Mutating a minibinder against ferrous iron transport protein A

The target is ferrous iron transport protein A from Desulfovibrionaceae.

Target sequence: MDRREDDNRTHLGAIAPGGQCTVARVGCDGCLGQRLGDLGLVPGETVTVVRNAPLRDPIEIKVSGFLVSLRRCEASLVEVTAK

Starting binder sequence: SEEEILEEFFEEFWRNFEEKYEEIYGKELDEGEEDLFLAMKLSVKDGKFLPIEFFVDGPEEFVEIVKEVILELEEEFKEKYGRDLEINLDIFKN

Modelled complex:
Amino acid sequence: MDRREDDNRTHLGAIAPGGQCTVARVGCDGCLGQRLGDLGLVPGETVTVVRNAPLRDPIEIKVSGFLVSLRRCEASLVEVTAK
Amino acid sequence: SEEEILEEFFEEFWRNFEEKYEEIYGKELDEGEEDLFLAMKLSVKDGKFLPIEFFVDGPEEFVEIVKEVILELEEEFKEKYGRDLEINLDIFKN
Repeated sequence: MDRREDDNRTHLGAIAPGGQCTVARVGCDGCLGQRLGDLGLVPGETVTVVRNAPLRDPIEIKVSGFLVSLRRCEASLVEVTAK
Repeated sequence: SEEEILEEFFEEFWRNFEEKYEEIYGKELDEGEEDLFLAMKLSVKDGKFLPIEFFVDGPEEFVEIVKEVILELEEEFKEKYGRDLEINLDIFKN
């Protein structure tokens, strides 16, 4: 038995360039959550991080065949499972 | 390639936007402005650019900076690459 399936949980902004992850949940309310979903960031989606410079906006990702850029604070609201 | 041009657009947009933002507000984008949303998505299909979609929420002045940078880049990229970019701007109410 393993109740630690969330041990690989982190947020989108922590994934190194070239890393891949799966969206686990979007931890935000209302319109902000809807807009993250409009970018393709919905539970179950696979995301590849293209660029992620810790000191700079934006974070650049690929999701659902689109290249997407968003602010680091926006990316931090997206919970992912790394790998 | 078209993908490299799109990545250049992302880099140029963010650089120009951050520069104008700091000029107007006197601070960096993430410092103390939590009601802002700015994201964009784009793709290349069959060697052609799909419309670039911007998702924006913030004060009127913030939105105007986004619009201004978009217009400048449209003109620059048309001159540099001979490309007419189609841009859709989706503004949240606030």

All structures and binding effects described here are computed predictions, not measurements.

The first mutant has leucine in place of the binder's Glu7. This first-helix glutamate forms a salt bridge with the target's Arg51, rests against its Leu67 and lies near the like charge of its Glu60. The mutation is predicted to be neutral, so the starting design remains the running best. Leucine touches target Val50 and Leu67, and binder Glu3 gains a salt bridge to target Lys62, which may offset the lost charge pair.

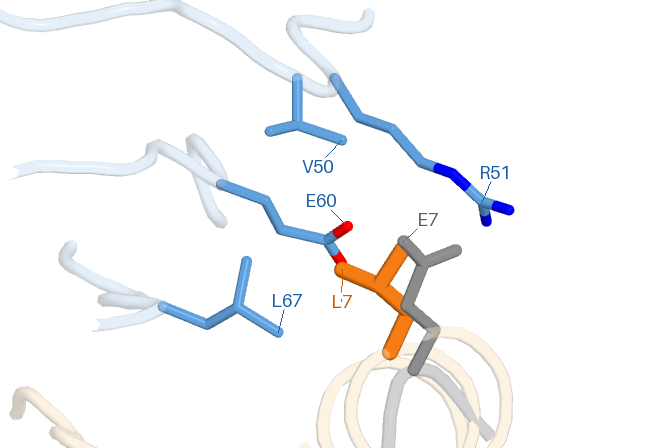
Leucine in place of Glu7, with the old side chain gray, the new one orange, and target Val50, Arg51, Glu60 and Leu67 blue. The close-ups each come from a single predicted structure, whose polar contacts are dashed; some don't hold up in repeat predictions, and the text doesn't count them.

Isoleucine in place of Glu7 removes the same salt bridge with a side chain that branches nearer the backbone. Predicted affinity is about the same, and the mutation is not kept. Isoleucine leans on target Arg51, and binder Glu3 again pairs with target Lys62. Neighboring charges, including binder Glu11 with its own bridge to Arg51, may make Glu7 dispensable.

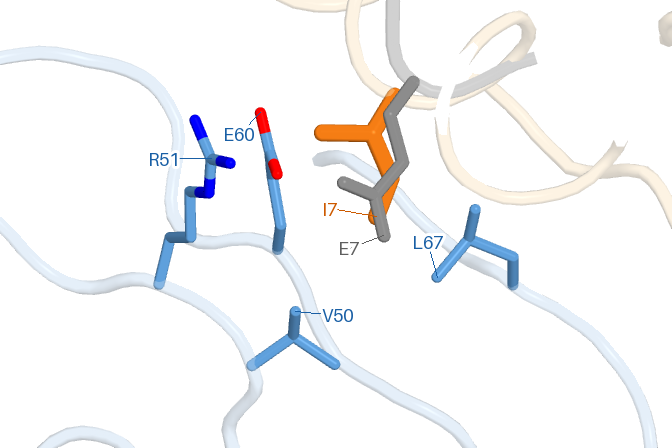
Isoleucine in place of Glu7, beside target Val50, Arg51, Glu60 and Leu67.

Farther along the helix, alanine takes the place of Glu18, which forms a salt bridge with target Arg56. The predicted effect is neutral, and the running best stands. Alanine makes no lasting contact with the target. Salt bridges exposed to water often contribute little, which may be the case here.

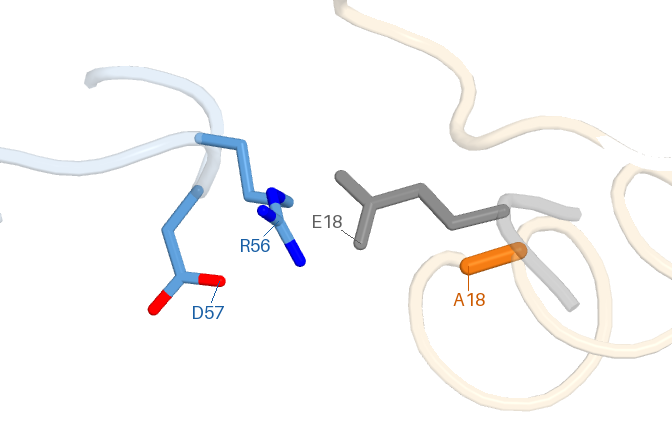
Alanine in place of Glu18, near target Arg56 and Asp57.

Lysine in place of Glu7 reverses the charge that attracts target Arg51 and repels target Glu60. Predicted binding is essentially unchanged, so glutamate stays. The lysine pairs with Glu60, trading one salt bridge for another. With acidic, basic and hydrophobic residues all faring alike, position 7 appears to have little influence.

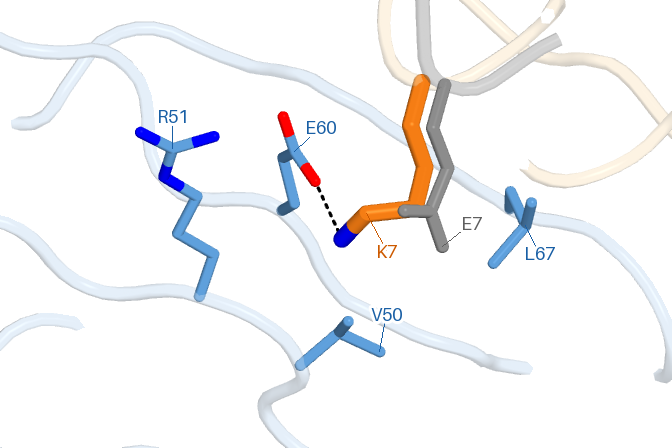
Lysine in place of Glu7, with target Val50, Arg51, Glu60 and Leu67.

In the binder's first strand, alanine takes the place of Leu38, whose backbone hydrogen-bonds to target Glu74. This is predicted to weaken binding and is discarded. Alanine only grazes target Ser69, Leu70 and Arg71, the hydrogen bond disappears, and binder Trp14 loses contact with Arg71. Since alanine offers the same backbone groups, leucine's bulk probably helps position this part of the binder.

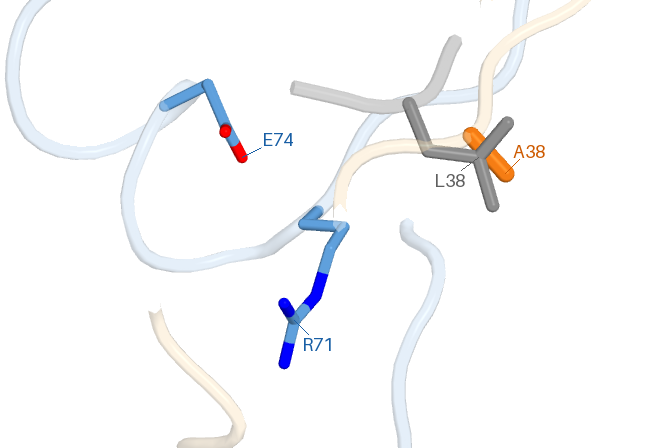
Alanine in place of Leu38, near target Arg71 and Glu74.

The next mutant carries leucine in place of Met40, a first-strand residue whose backbone hydrogen-bonds to the backbone of target Ser69. The mutation is predicted to be neutral and is not carried forward. Leucine keeps that bond, as expected of an interaction between main chains, and seems an adequate hydrophobic substitute.

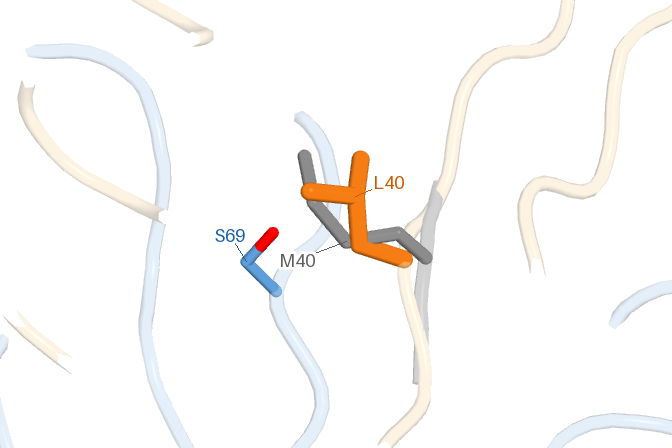
Leucine in place of Met40, opposite target Ser69.

Methionine in place of Ala39 lengthens a first-strand side chain that sits against target Leu39 and Leu70. Predicted affinity is lower, and alanine stays. Methionine also reaches target Leu36 and Glu74, but the binder's Trp14, Lys41 and Phe55 lose contact with the target's Arg71, Val68 and Asp38, respectively. The larger residue probably props the surfaces apart, so that a local gain costs packing elsewhere.

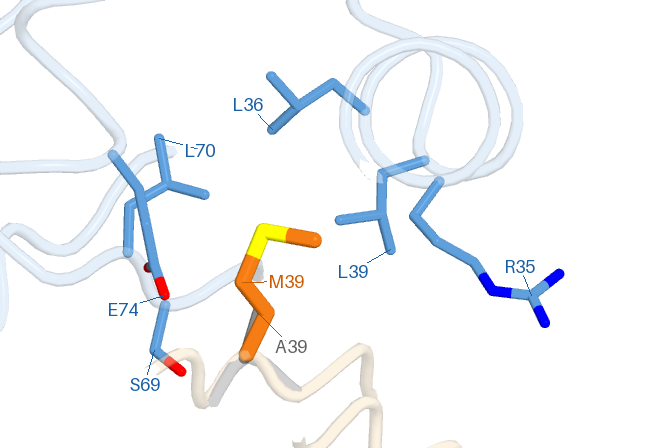
Methionine in place of Ala39, among target Leu36, Leu39, Leu70 and Glu74.

Isoleucine in place of Leu38 changes the shape, but not the size, of the residue whose backbone bonds to target Glu74. Predicted affinity holds roughly level, and the running best is unchanged. Isoleucine lies against target Arg71 and lacks the hydrogen bond. Loss of that bond alone therefore seems unlikely to explain the alanine result, and hydrophobic bulk looks more important.

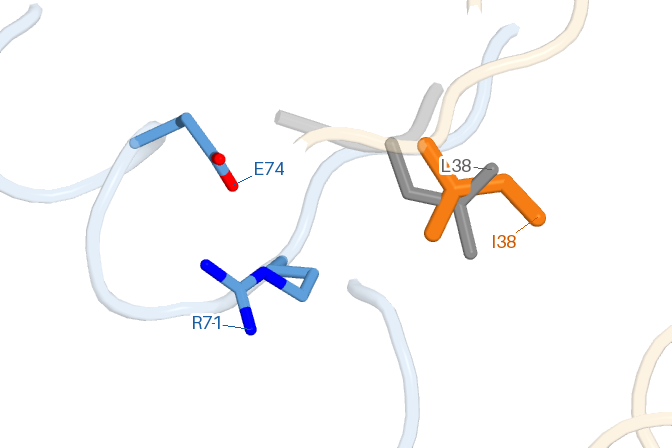
Isoleucine in place of Leu38, near target Arg71 and Glu74.

In a binder loop, tryptophan takes the place of Leu29, which only brushes target Asp57 and Arg71. The prediction is neutral, so leucine is retained. Tryptophan settles against Arg71, while binder Trp14 loses its own contact with that arginine and its hydrogen bond to target Ser69. The bond from binder Leu38 to target Glu74 also goes. The gains and losses may simply cancel.

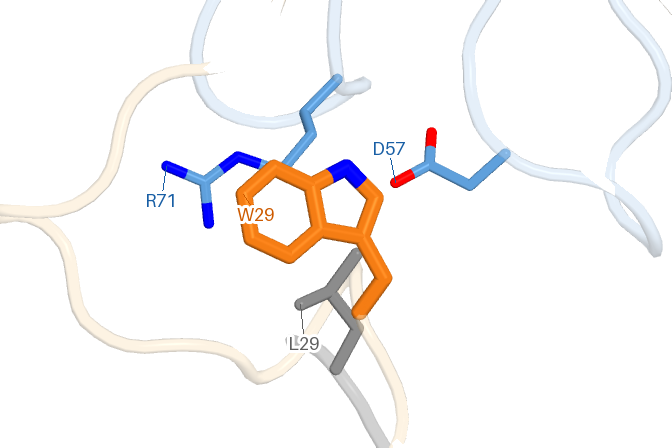
Tryptophan in place of Leu29, beside target Asp57 and Arg71.

Tyrosine in place of Phe37 adds a hydroxyl to a first-strand ring that nestles among the target's helical residues Leu32, Arg35, Leu36 and Glu74. The mutation is predicted to be deleterious and is dropped. Of those partners, tyrosine keeps only Arg35. Hydrogen bonds from binder Trp14 to target Ser69 and from the backbone of binder Leu36 to target Arg71 are also lost. A hydroxyl needs both room and a polar partner, and this leucine-lined site probably cannot accommodate it without displacing the ring.

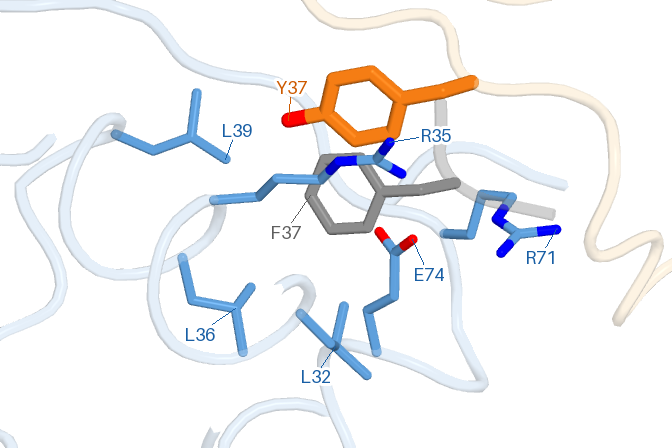
Tyrosine in place of Phe37, with target Leu32, Arg35, Leu36 and Glu74.

Aspartate in place of Glu33 shortens a loop residue that hardly reaches target Arg71. The mutation is predicted to be neutral and is set aside. Aspartate has the same charge and the same marginal contact, so the target probably meets much the same surface.

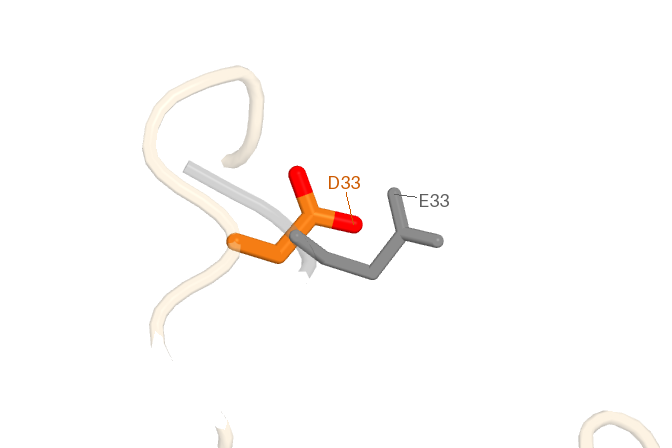
Aspartate in place of Glu33, with no target residue near enough to appear.

Glutamine in place of Leu38 puts a polar side chain of similar size on the first-strand residue that bonds through its backbone to target Glu74. Predicted affinity is lower, so leucine remains. Glutamine loses the bond and only skims target Ser69, while binder Lys41 and Phe55 come away from target Val68 and Asp38, respectively. Taken with the alanine and isoleucine mutants, this suggests that size is not enough and that position 38 also needs to be hydrophobic, perhaps to hold the strand in place within the binder.

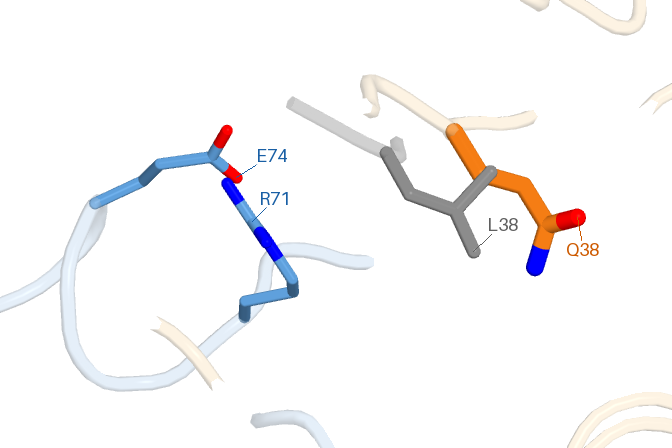
Glutamine in place of Leu38, near target Arg71 and Glu74.

Farther along that strand, phenylalanine takes the place of Leu42, which lies against target Leu67 and shares a main-chain hydrogen bond with it. Little change in binding is predicted, and the running best holds. Phenylalanine preserves both interactions. Elsewhere, binder Trp14 reaches target Leu70 and the backbone of binder Asp90 bonds to target Arg35. There seems to be room for a ring at position 42, but no evident reward for it.

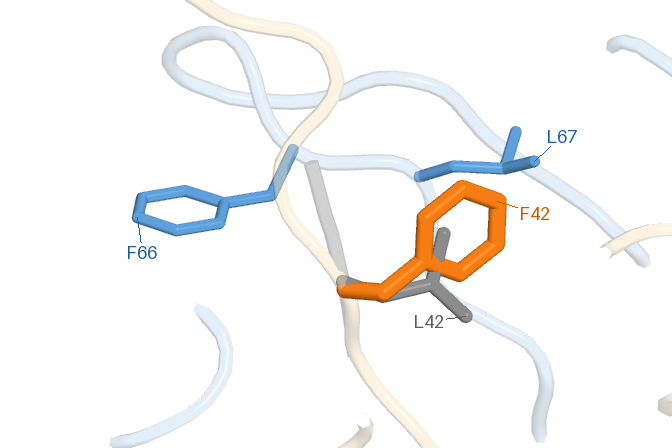
Phenylalanine in place of Leu42, beside target Phe66 and Leu67.

The next mutant has leucine in place of Lys41. This first-strand lysine touches target Leu39, Phe66 and Val68, and hydrogen-bonds to the backbone of target Asp38. The mutation is predicted to weaken binding and is rejected. Leucine still meets Phe66 and Val68 but loses Leu39 and the hydrogen bond, and binder Ala39 and Phe55 also give up some packing. Lysine probably suits this spot because its long hydrocarbon stem can cover hydrophobic residues while its amino group reaches a backbone carbonyl near the end of a target helix.

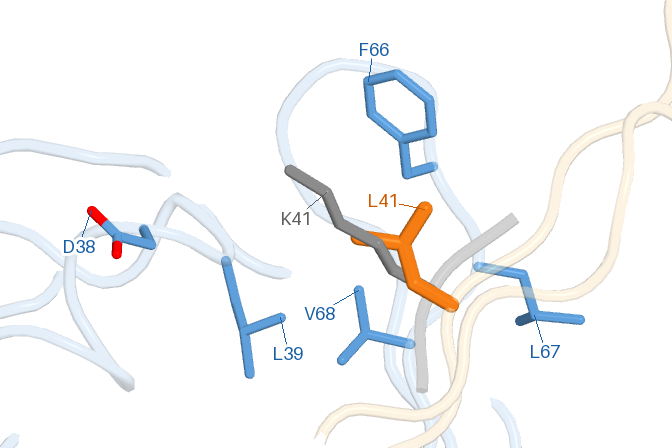
Leucine in place of Lys41, with target Asp38, Leu39, Phe66 and Val68.

Back in the first helix, valine takes the place of Phe10, whose ring lies across the target's strand residues Glu60, Leu67, Val68 and Ser69. Predicted affinity is much higher, and this mutant becomes the running best. Valine touches only Glu60, and no new contact appears elsewhere, so the contacts alone do not explain the gain. One possibility is that the ring crowds the target strand with which the binder pairs, and that a smaller residue lets the proteins fit together with less strain.

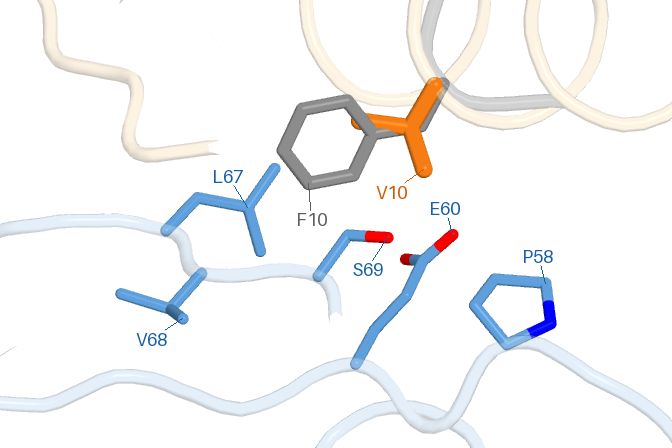
Valine in place of Phe10, near target Glu60, Leu67, Val68 and Ser69.

With Val10 carried forward, asparagine takes the place of the binder's Asp57, a second-strand residue with no persistent target contact. This is predicted to be beneficial, and the double mutant becomes the running best. Asparagine has no lasting contact with the target either, but binder Phe92 now reaches target Leu32. The effect is presumably indirect: removing a negative charge may let the binder's sheet settle differently, although the contacts do not establish a mechanism.

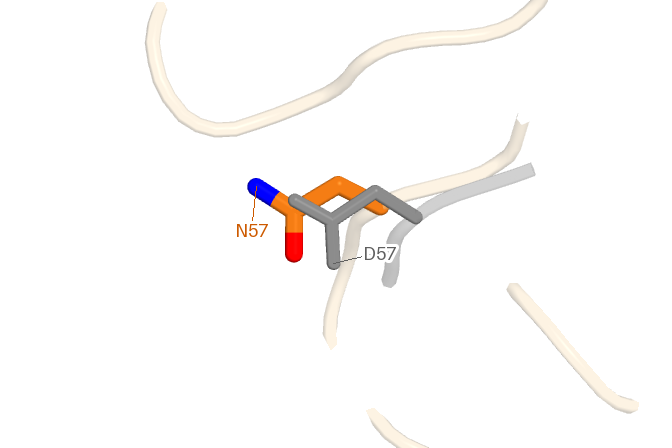
Asparagine in place of binder Asp57, with no target residue close enough to show.

Leucine in place of Met40 comes up again, now alongside Val10 and Asn57. In this background the methionine both rests against target Ser69 and shares a backbone hydrogen bond with it. The predicted effect is again neutral, and methionine stays. Leucine keeps the bond and loses the packing, while binder Trp14 gains contact with target Leu70. In both backgrounds, the strand pairing seems indifferent to which of these hydrophobic side chains is present.

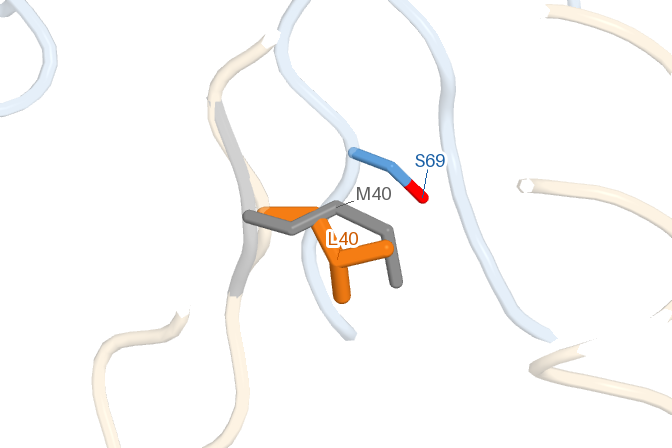
Leucine in place of Met40, next to target Ser69.

In the binder's third strand, leucine takes the place of Phe92, which covers target Cys31, Leu32 and Arg35. Predicted affinity is lower than that of the running best, and the mutation is not kept. Leucine retains only the Arg35 contact. Interactions gained elsewhere, including a bond from the backbone of binder Val56 to target Arg35, apparently do not compensate. The smaller side chain probably cannot span this stretch of target helix as the broad ring does.

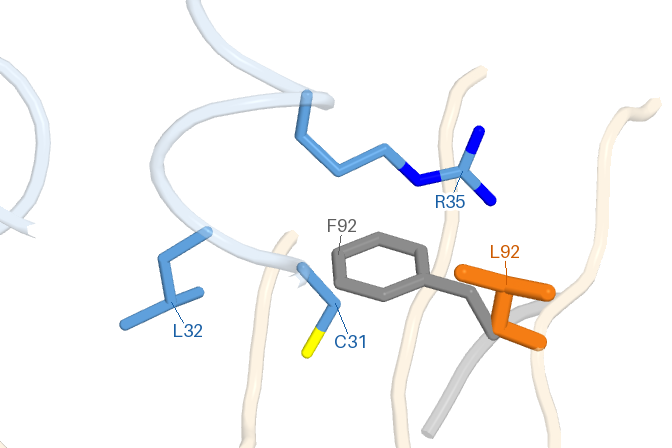
Leucine in place of Phe92, with target Cys31, Leu32 and Arg35.

Lysine in place of Phe92 exchanges the ring on target Cys31, Leu32 and Arg35 for a flexible, positively charged chain. This is predicted to be deleterious, so phenylalanine is retained. Lysine loses Leu32 and makes only glancing contact with Cys31 and Arg35, although binder Val56 and Asn57 gain hydrogen bonds to that arginine. Lost aromatic packing would account for both mutants at this position, and a positive charge near Arg35 may be an additional liability.

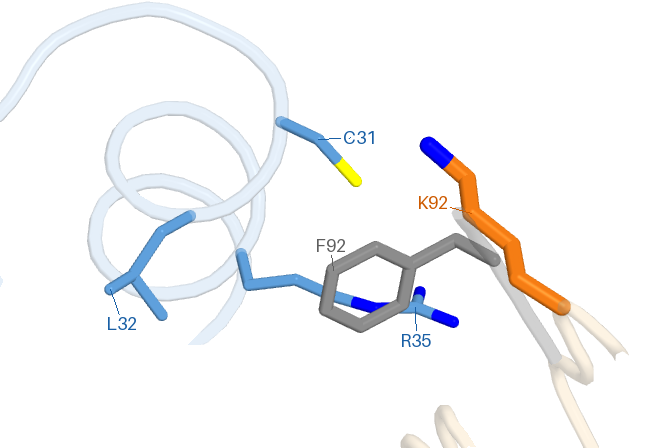
Lysine in place of Phe92, near target Cys31, Leu32 and Arg35.

The best design overall carries valine in place of Phe10 and asparagine in place of Asp57. Its predicted affinity is much higher than that of the starting design, and its interface is modelled with confidence.

Final binder sequence: SEEEILEEFVEEFWRNFEEKYEEIYGKELDEGEEDLFLAMKLSVKDGKFLPIEFFVNGPEEFVEIVKEVILELEEEFKEKYGRDLEINLDIFKN

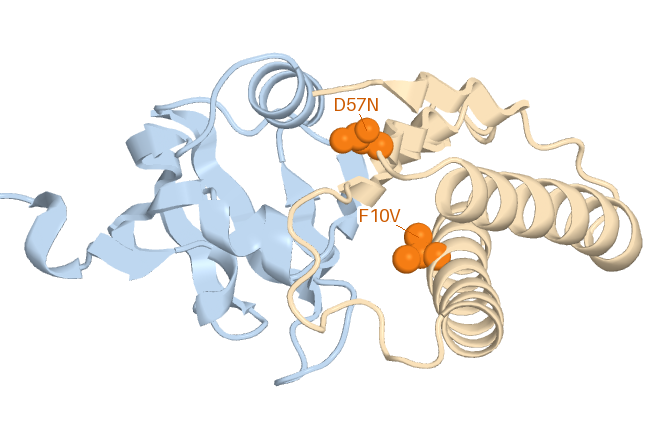
The final complex, with the target pale blue, the binder pale orange, and the side chains of binder Val10 and Asn57 as orange spheres.

Against this target, the predictions favor a binder strand that pairs with the backbone of target Leu67 and Ser69 through positions 42 and 40, where the hydrophobic substitutes tried are tolerated. Other positions on that strand are more selective. Position 37 prefers phenylalanine to tyrosine against target Leu32 and Leu36, and position 38 does best with a sizable hydrophobic residue such as leucine or isoleucine. Position 39 favors a small alanine against target Leu39 and Leu70, and position 41 favors lysine, which combines hydrophobic packing with a hydrogen bond to the backbone of target Asp38.

Around this strand, the predictions favor a compact valine at position 10, an uncharged asparagine at 57 and an aromatic ring at 92 over target Cys31, Leu32 and Arg35. Binder Trp14, Phe55 and Asp90 also contact the target in both the starting and final models, though no mutant tests them directly. The substitutions tried at positions 7, 18, 29 and 33 make little predicted difference. The changes to avoid, by these predictions, are extra bulk at 10 or 39, a hydroxyl on the ring at 37, a small or polar residue at 38, a shorter nonpolar residue at 41 and loss of the ring at 92.